The starting design is a 121-residue nanobody that sits with all three CDR loops against ribosomal RNA large subunit methyltransferase H from Thermodesulfobacteriales. Every structure and binding outcome here is computed, not measured.

Target sequence: MRFPVRLLLMAPGPLKFPFVSQGIDFYRVRVKPFLQFETLFPKVKATGSPEARKQKEAETLMKHIPSGSYVITLDEKGQILNSPQLSEFLGQLFTQRREIVVVAGGPDGLADKILRGADFRLSLSALTLNHEIALLVFCEALYRSLTILSGSPYHRP

Starting nanobody: QVQLQESGGGLVQPGGSLRLSCAASGFDLGLYQMSWVRQAPGKGLEVVSDINHFSSSTYYADSVRGRFTISRDNAKNTLYLQMNSLKPEDTAVYYCAKLRFSDDGGLEWYRGPGTQVTVSS

The predicted pose of the binder on its target:
């Protein structure tokens, strides 16, 4: 099963952890049969207070969000879904939208204006996750959702 | 064709009630968090209420809390605002809306043409 979808995973760069980059590549290969999966980690030189850094990151990230795309933010205060619920939501979304952007924050999180503009705020865990670990968790959740939609035995209830 | 269409406004006396509806066409309302926003004469837009995809979380402005109730029926692709105990201060054009990212790196409201609510003796 292949969806006519481009999914862009975006966060402030550069990424610090090689194992996160390797993990994203691991899932990119596995997601590729299902949809066009792309990543973008724009370099952001942000200094000052946590709020000042978030605002500068937001300015950079928002420039890369295409008009008309469906925007999901990775946000610990967002909606928590179990794997079947996430799979169902993504399945509906992938039949209706061609451009999807998933946005994660840097160490300080996402500025409020990105969160307010999001079409869906997704929480990956009740636990606080490192911002790069969250990228990896999303990739695994995406792959798992795609295997559920295709009837593959990867997901075990 | 993506469209939002508000209805149910009108003239009502203070203390009265109105129920606004917003019909969505060309897209699945169930994929979006939705808002009711209003614009009083000579004022900017004010967020009146928000509702998430599952109707499990809502927000109300302090000025309307306890008087207004947002709801949605995703099967009918419709958003609602029940307005009770209306006051003259509630006079405004009401819009069914969602925020979206603009091409120039900002935020903008995507909304319908609105429905007029007038609360007057």

Numbering is sequential along each chain and follows no antibody scheme. In CDR1, L31 lies against target Y70, F89, L93 and Q96, while D28 and Y32 hydrogen-bond to target Q96 and R97, respectively. In CDR2, N52, H53 and F54 cover the area around target Q79 and F120. In CDR3, K98 pairs with target D119, and F101 rests in a hydrophobic patch formed by target M62, I65, V71, I114 and G117. This design is the first incumbent, the best so far, on which each candidate is built and against which it is judged.

The first candidate, N52G/L99I, is classed as strongly affinity-reducing in the prediction. Glycine cannot supply N52's hydrogen bond to target Q79, and residue 99 shifts from target R116 to G117. Either change could be responsible.

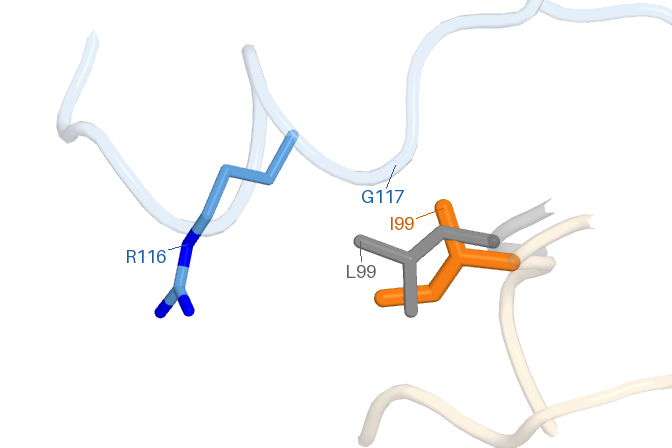
L99I beside target R116 and G117, with the old side chain gray, the new one orange and target residues blue. The close-ups each come from a single predicted structure, whose polar contacts are dashed; the discussion ignores those that don't recur across predictions.

Next to the incumbent, F101D/L107H is predicted to bind far worse. Both original side chains touch target M62, and the variant cannot be placed reliably. Putting charged or polar groups against a greasy patch is a likely cause.

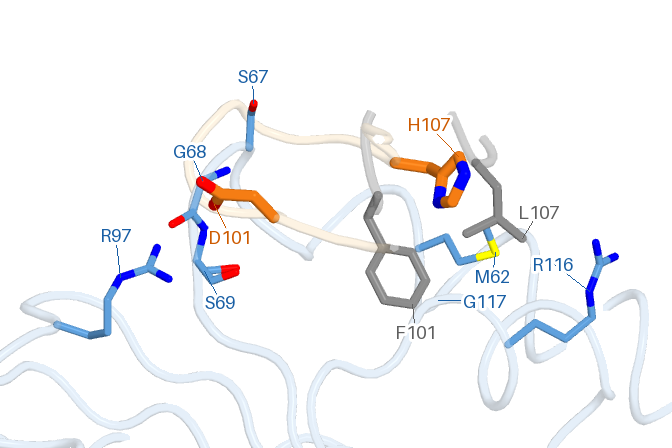
F101D/L107H laid onto the incumbent's pose, near target M62, R116 and G117.

Introduced into this binder, K98V/R100G is a large setback for modelled binding. Valine cannot keep K98's salt bridge to target D119, whereas R100 only grazes the target. The lost charge pair is a natural suspect, but there is no dependable pose to check.

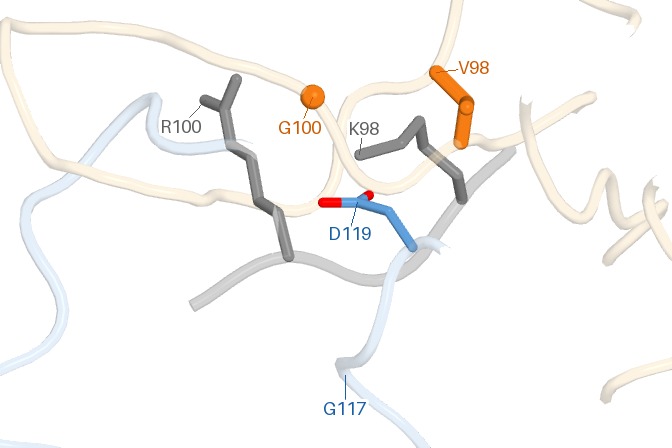
K98V/R100G laid onto the incumbent's pose, with target G117 and D119.

For L31Y/L107F, the computed verdict is sharply reduced affinity. Residue 31 trades target L93 and Q96 for Q92, and binder D28 and H53 lose hydrogen bonds, while F107 keeps leucine's contacts and adds target G117. The bulkier tyrosine may displace CDR1.

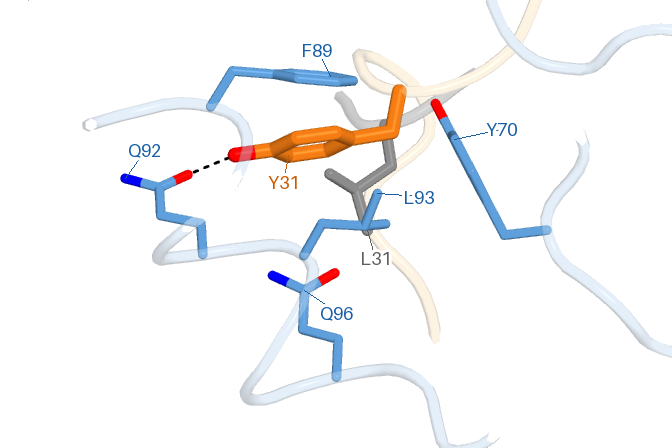
L31Y among target Y70, F89, Q92, L93 and Q96.

The H53W/L99I variant is expected to bind worse than the incumbent. Tryptophan reaches target F89 but gives up histidine's hydrogen bond to the target D119 backbone, and binder F54 leaves target F120. I99 adds target G117, yet the new packing apparently does not compensate.

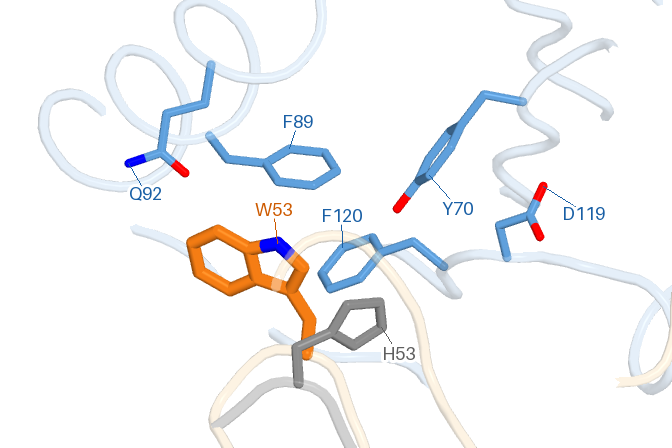
H53W near target F89, D119 and F120.

On its own, F101T is a major setback for predicted binding. No reliable pose emerges. Threonine is probably too small and polar to cover the patch around target V71 and I114 as the phenyl ring does.

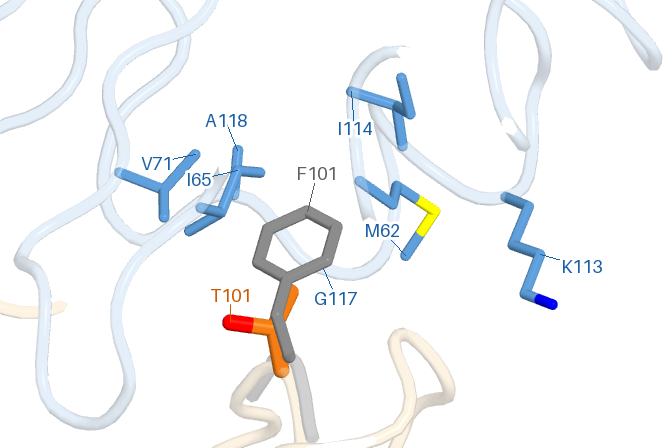
F101T with target M62, I65, V71 and I114.

G105A/L107F is classed by the prediction as strongly affinity-reducing. Residue 105 still only brushes target M62, while residue 107 leaves M62 for target R116 and G117. Both candidates carrying F107 fare badly, though neither isolates it.

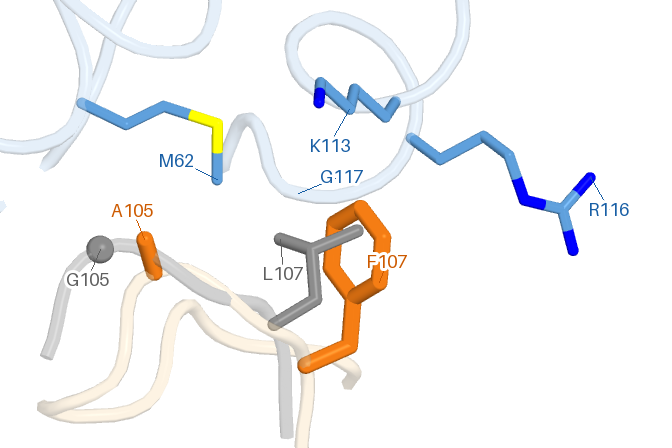
G105A/L107F beside target M62, K113, R116 and G117.

Compared with the incumbent, Q33A/D103P binds better in the model, and it becomes the new incumbent. Neither position makes much contact before or after. Nearby, binder N52 settles against target Q79 and binder L107 moves from target M62 to R116. Proline may stiffen CDR3, but the contacts do not clearly explain the gain.

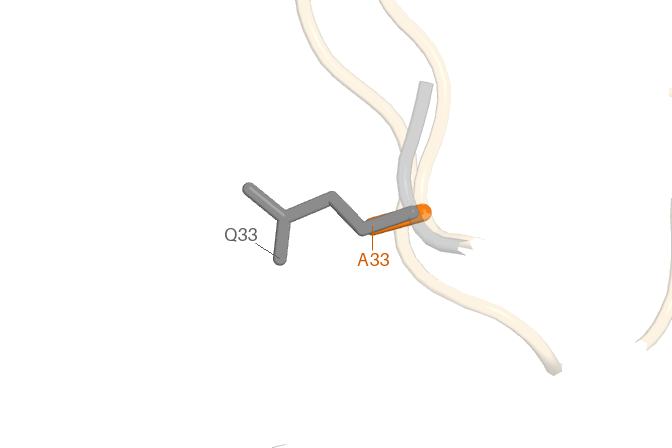
Q33A, with no target residue close enough to be drawn.

Adding L31F/L99K sets predicted binding far back. Both positions keep their target partners, but binder H53 loses its bond to the target D119 backbone and binder N52 its packing against target Q79. The cost may therefore be indirect, felt in CDR2.

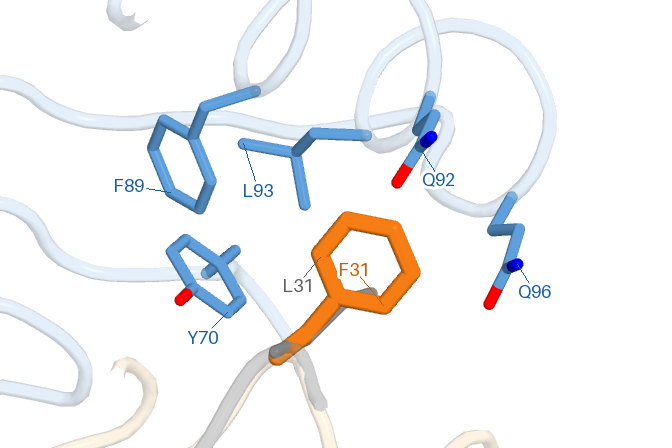
L31F among target Y70, F89, Q92, L93 and Q96.

The mutation H53F is computed to be strongly affinity-reducing. Phenylalanine lies against target F89 and F120 but cannot form the hydrogen bonds that histidine makes in this incumbent, to target Q79 and the D119 backbone. A bulky ring without those bonds seems a poor trade.

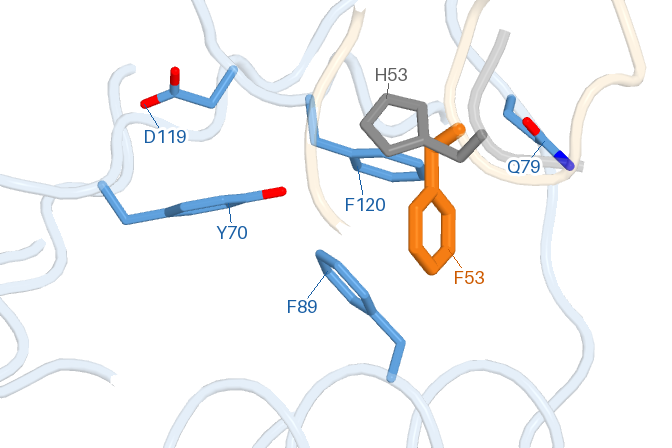
H53F near target Q79, F89, D119 and F120.

Next to the incumbent, L31D is predicted to bind far worse. The variant has no trustworthy pose. Leucine nestles against target Y70, F89 and L93, where a carboxylate would probably pay heavily for shedding its water.

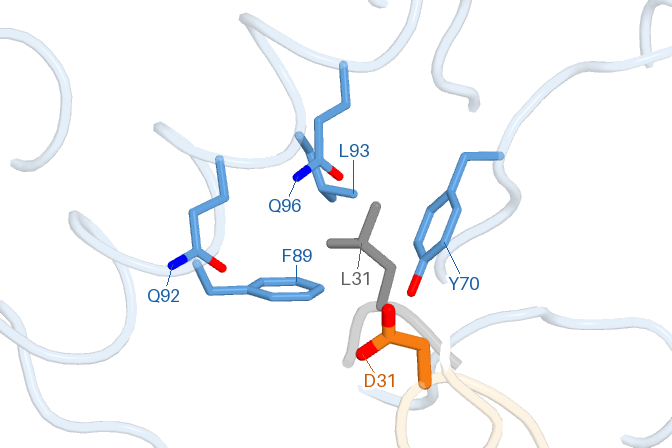
L31D with target Y70, F89 and L93.

Introduced into this binder, D28T is an improvement for modelled binding and is carried forward with Q33A/D103P. Threonine keeps the hydrogen bond to target Q96 but loses the packing there and a bond to target Q92. Fewer contacts do not explain a gain; perhaps a neutral group is cheaper to bury partly.

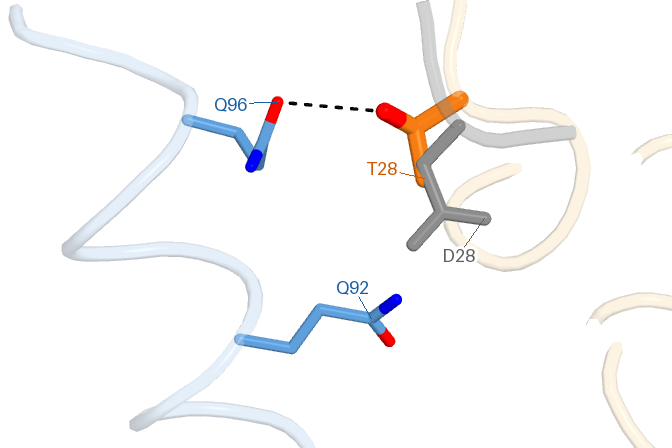
D28T beside target Q92 and Q96.

For H53M/K98N, the prediction is greatly reduced affinity. Methionine keeps contact with target F89 and F120 without histidine's hydrogen bonds, and asparagine scarcely reaches target D119. Both the backbone bond and the salt bridge to D119 disappear, and either loss may matter.

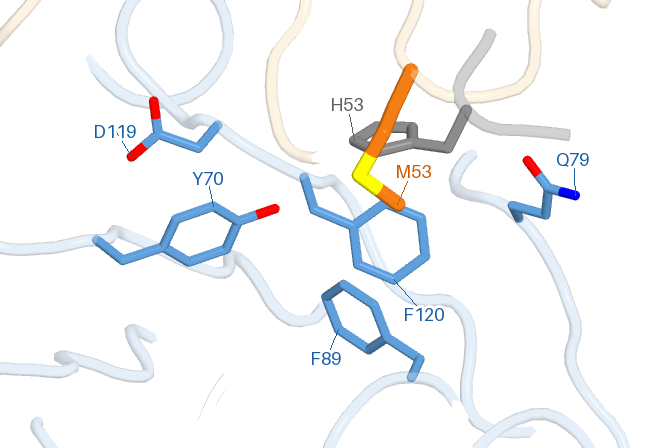
H53M near target Q79, F89, D119 and F120.

Against the incumbent, T28Q/Y32E is expected to bind far worse. Q28 touches target Q96 without hydrogen-bonding to it. E32 forms a salt bridge with target R97, but it gives up tyrosine's packing against target Y70 and brings negative charge close to target D119. Those costs plausibly outweigh the new charge pair.

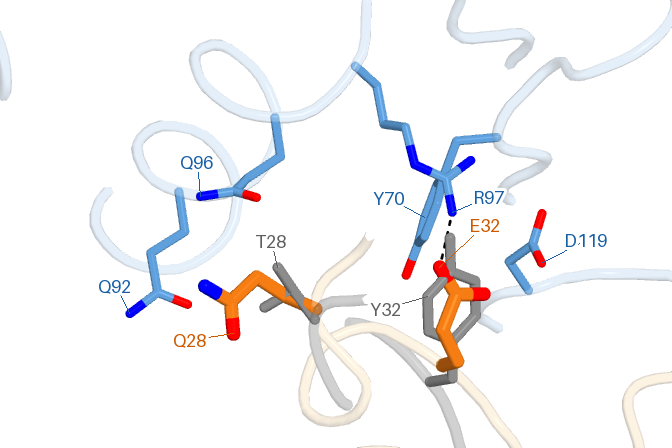
T28Q/Y32E with target Y70, Q96, R97 and D119.

A33Q/H53P improves predicted binding and yields the new incumbent. The restored Q33, peripheral in the starting design, now hydrogen-bonds to the backbones of target L115 and A118 and pairs its own backbone with that of target D119. P53 retains contact with target F89 and F120 while losing histidine's hydrogen bonds. Unlike the larger replacements, compact proline may let Q33 approach and compensate, though the two mutations are not tested separately.

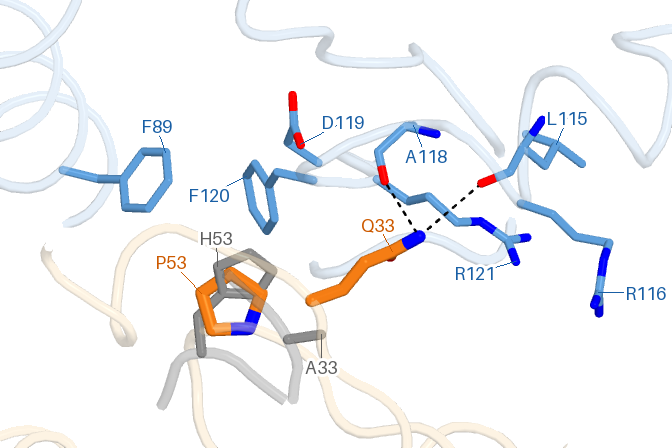
A33Q/H53P with target F89, L115, A118, D119 and F120.

S57D is classed as strongly affinity-reducing in the model. Serine has no consistent target partner, and aspartate only skirts target K77, G78 and Q79. Elsewhere, binder Q33 loses target A118 and binder L31 loses target Q96, suggesting a shift in pose that the local contacts do not explain.

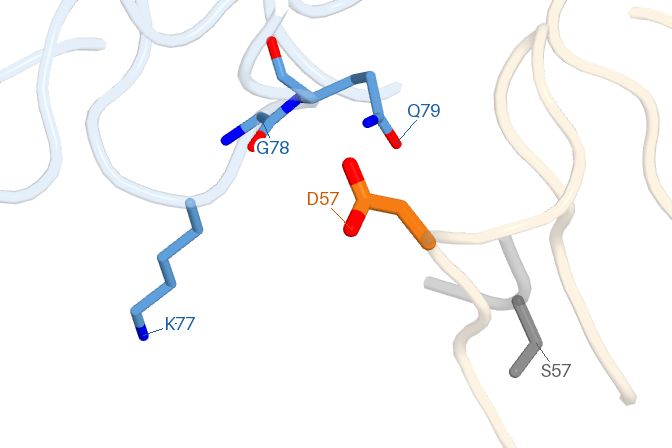
S57D near target K77, G78 and Q79, with the old binder laid onto the new pose.

Next to the incumbent, N52E/F101P is predicted to bind far worse. E52 loses the hydrogen bond to target Q79, although binder P53 and S55 pick up bonds there. P101 hardly reaches the hydrophobic patch, and binder Q33 loses its bonds to target L115 and A118. Losing the ring probably contributes, given the result for F101T.

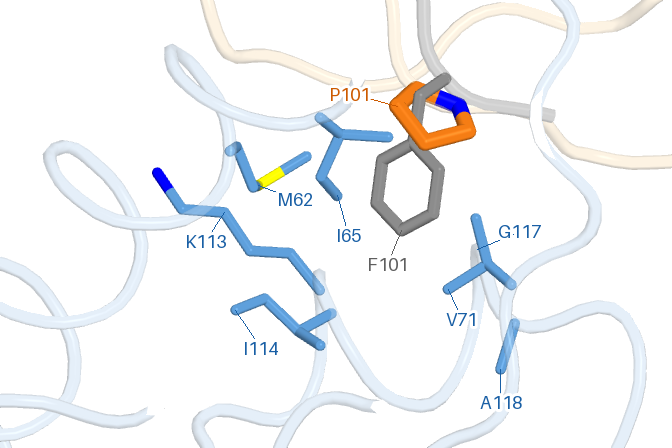
F101P with target M62, I65, V71, I114 and G117.

The best design overall is the incumbent produced by A33Q/H53P. With position 33 back to glutamine, it differs from the start by D28T/H53P/D103P. Its interface is modelled with confidence, and it is predicted to bind far better than the starting design.

Final nanobody: QVQLQESGGGLVQPGGSLRLSCAASGFTLGLYQMSWVRQAPGKGLEVVSDINPFSSSTYYADSVRGRFTISRDNAKNTLYLQMNSLKPEDTAVYYCAKLRFSPDGGLEWYRGPGTQVTVSS

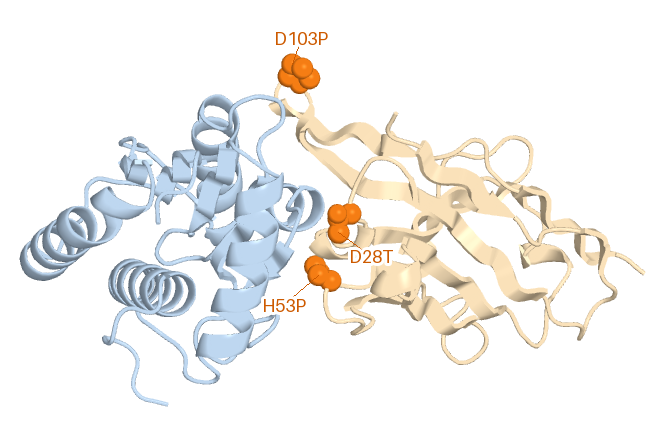
The final complex, with the target pale blue, the binder pale orange and side chains that differ from the start as orange spheres.

For this target, the predictions favor two hydrophobic anchors on the binder: phenylalanine at 101 for the patch around target V71 and I114, and leucine at 31 against target F89 and L93. Around target D119, they favor a positive K98, an aromatic Y32 and a Q33 able to reach the target backbone. In CDR2, the preferred arrangement has N52 bonded to target Q79, with F54 and a compact P53, accompanied by Q33, against target F120. Neutral threonine is preferred to aspartate at binder position 28, and the best design keeps leucines at 99 and 107 and a proline at 103, whose individual contributions are unresolved.

The predictions disfavor small or polar replacements for binder F101, aspartate at 31 or 57, and phenylalanine at 53. With less certainty, because the mutations come in pairs, they also argue against aromatic rings at 31 or 107, other bulky hydrophobic groups at 53, acidic residues at 32 or 52, and removing the positive charge at 98.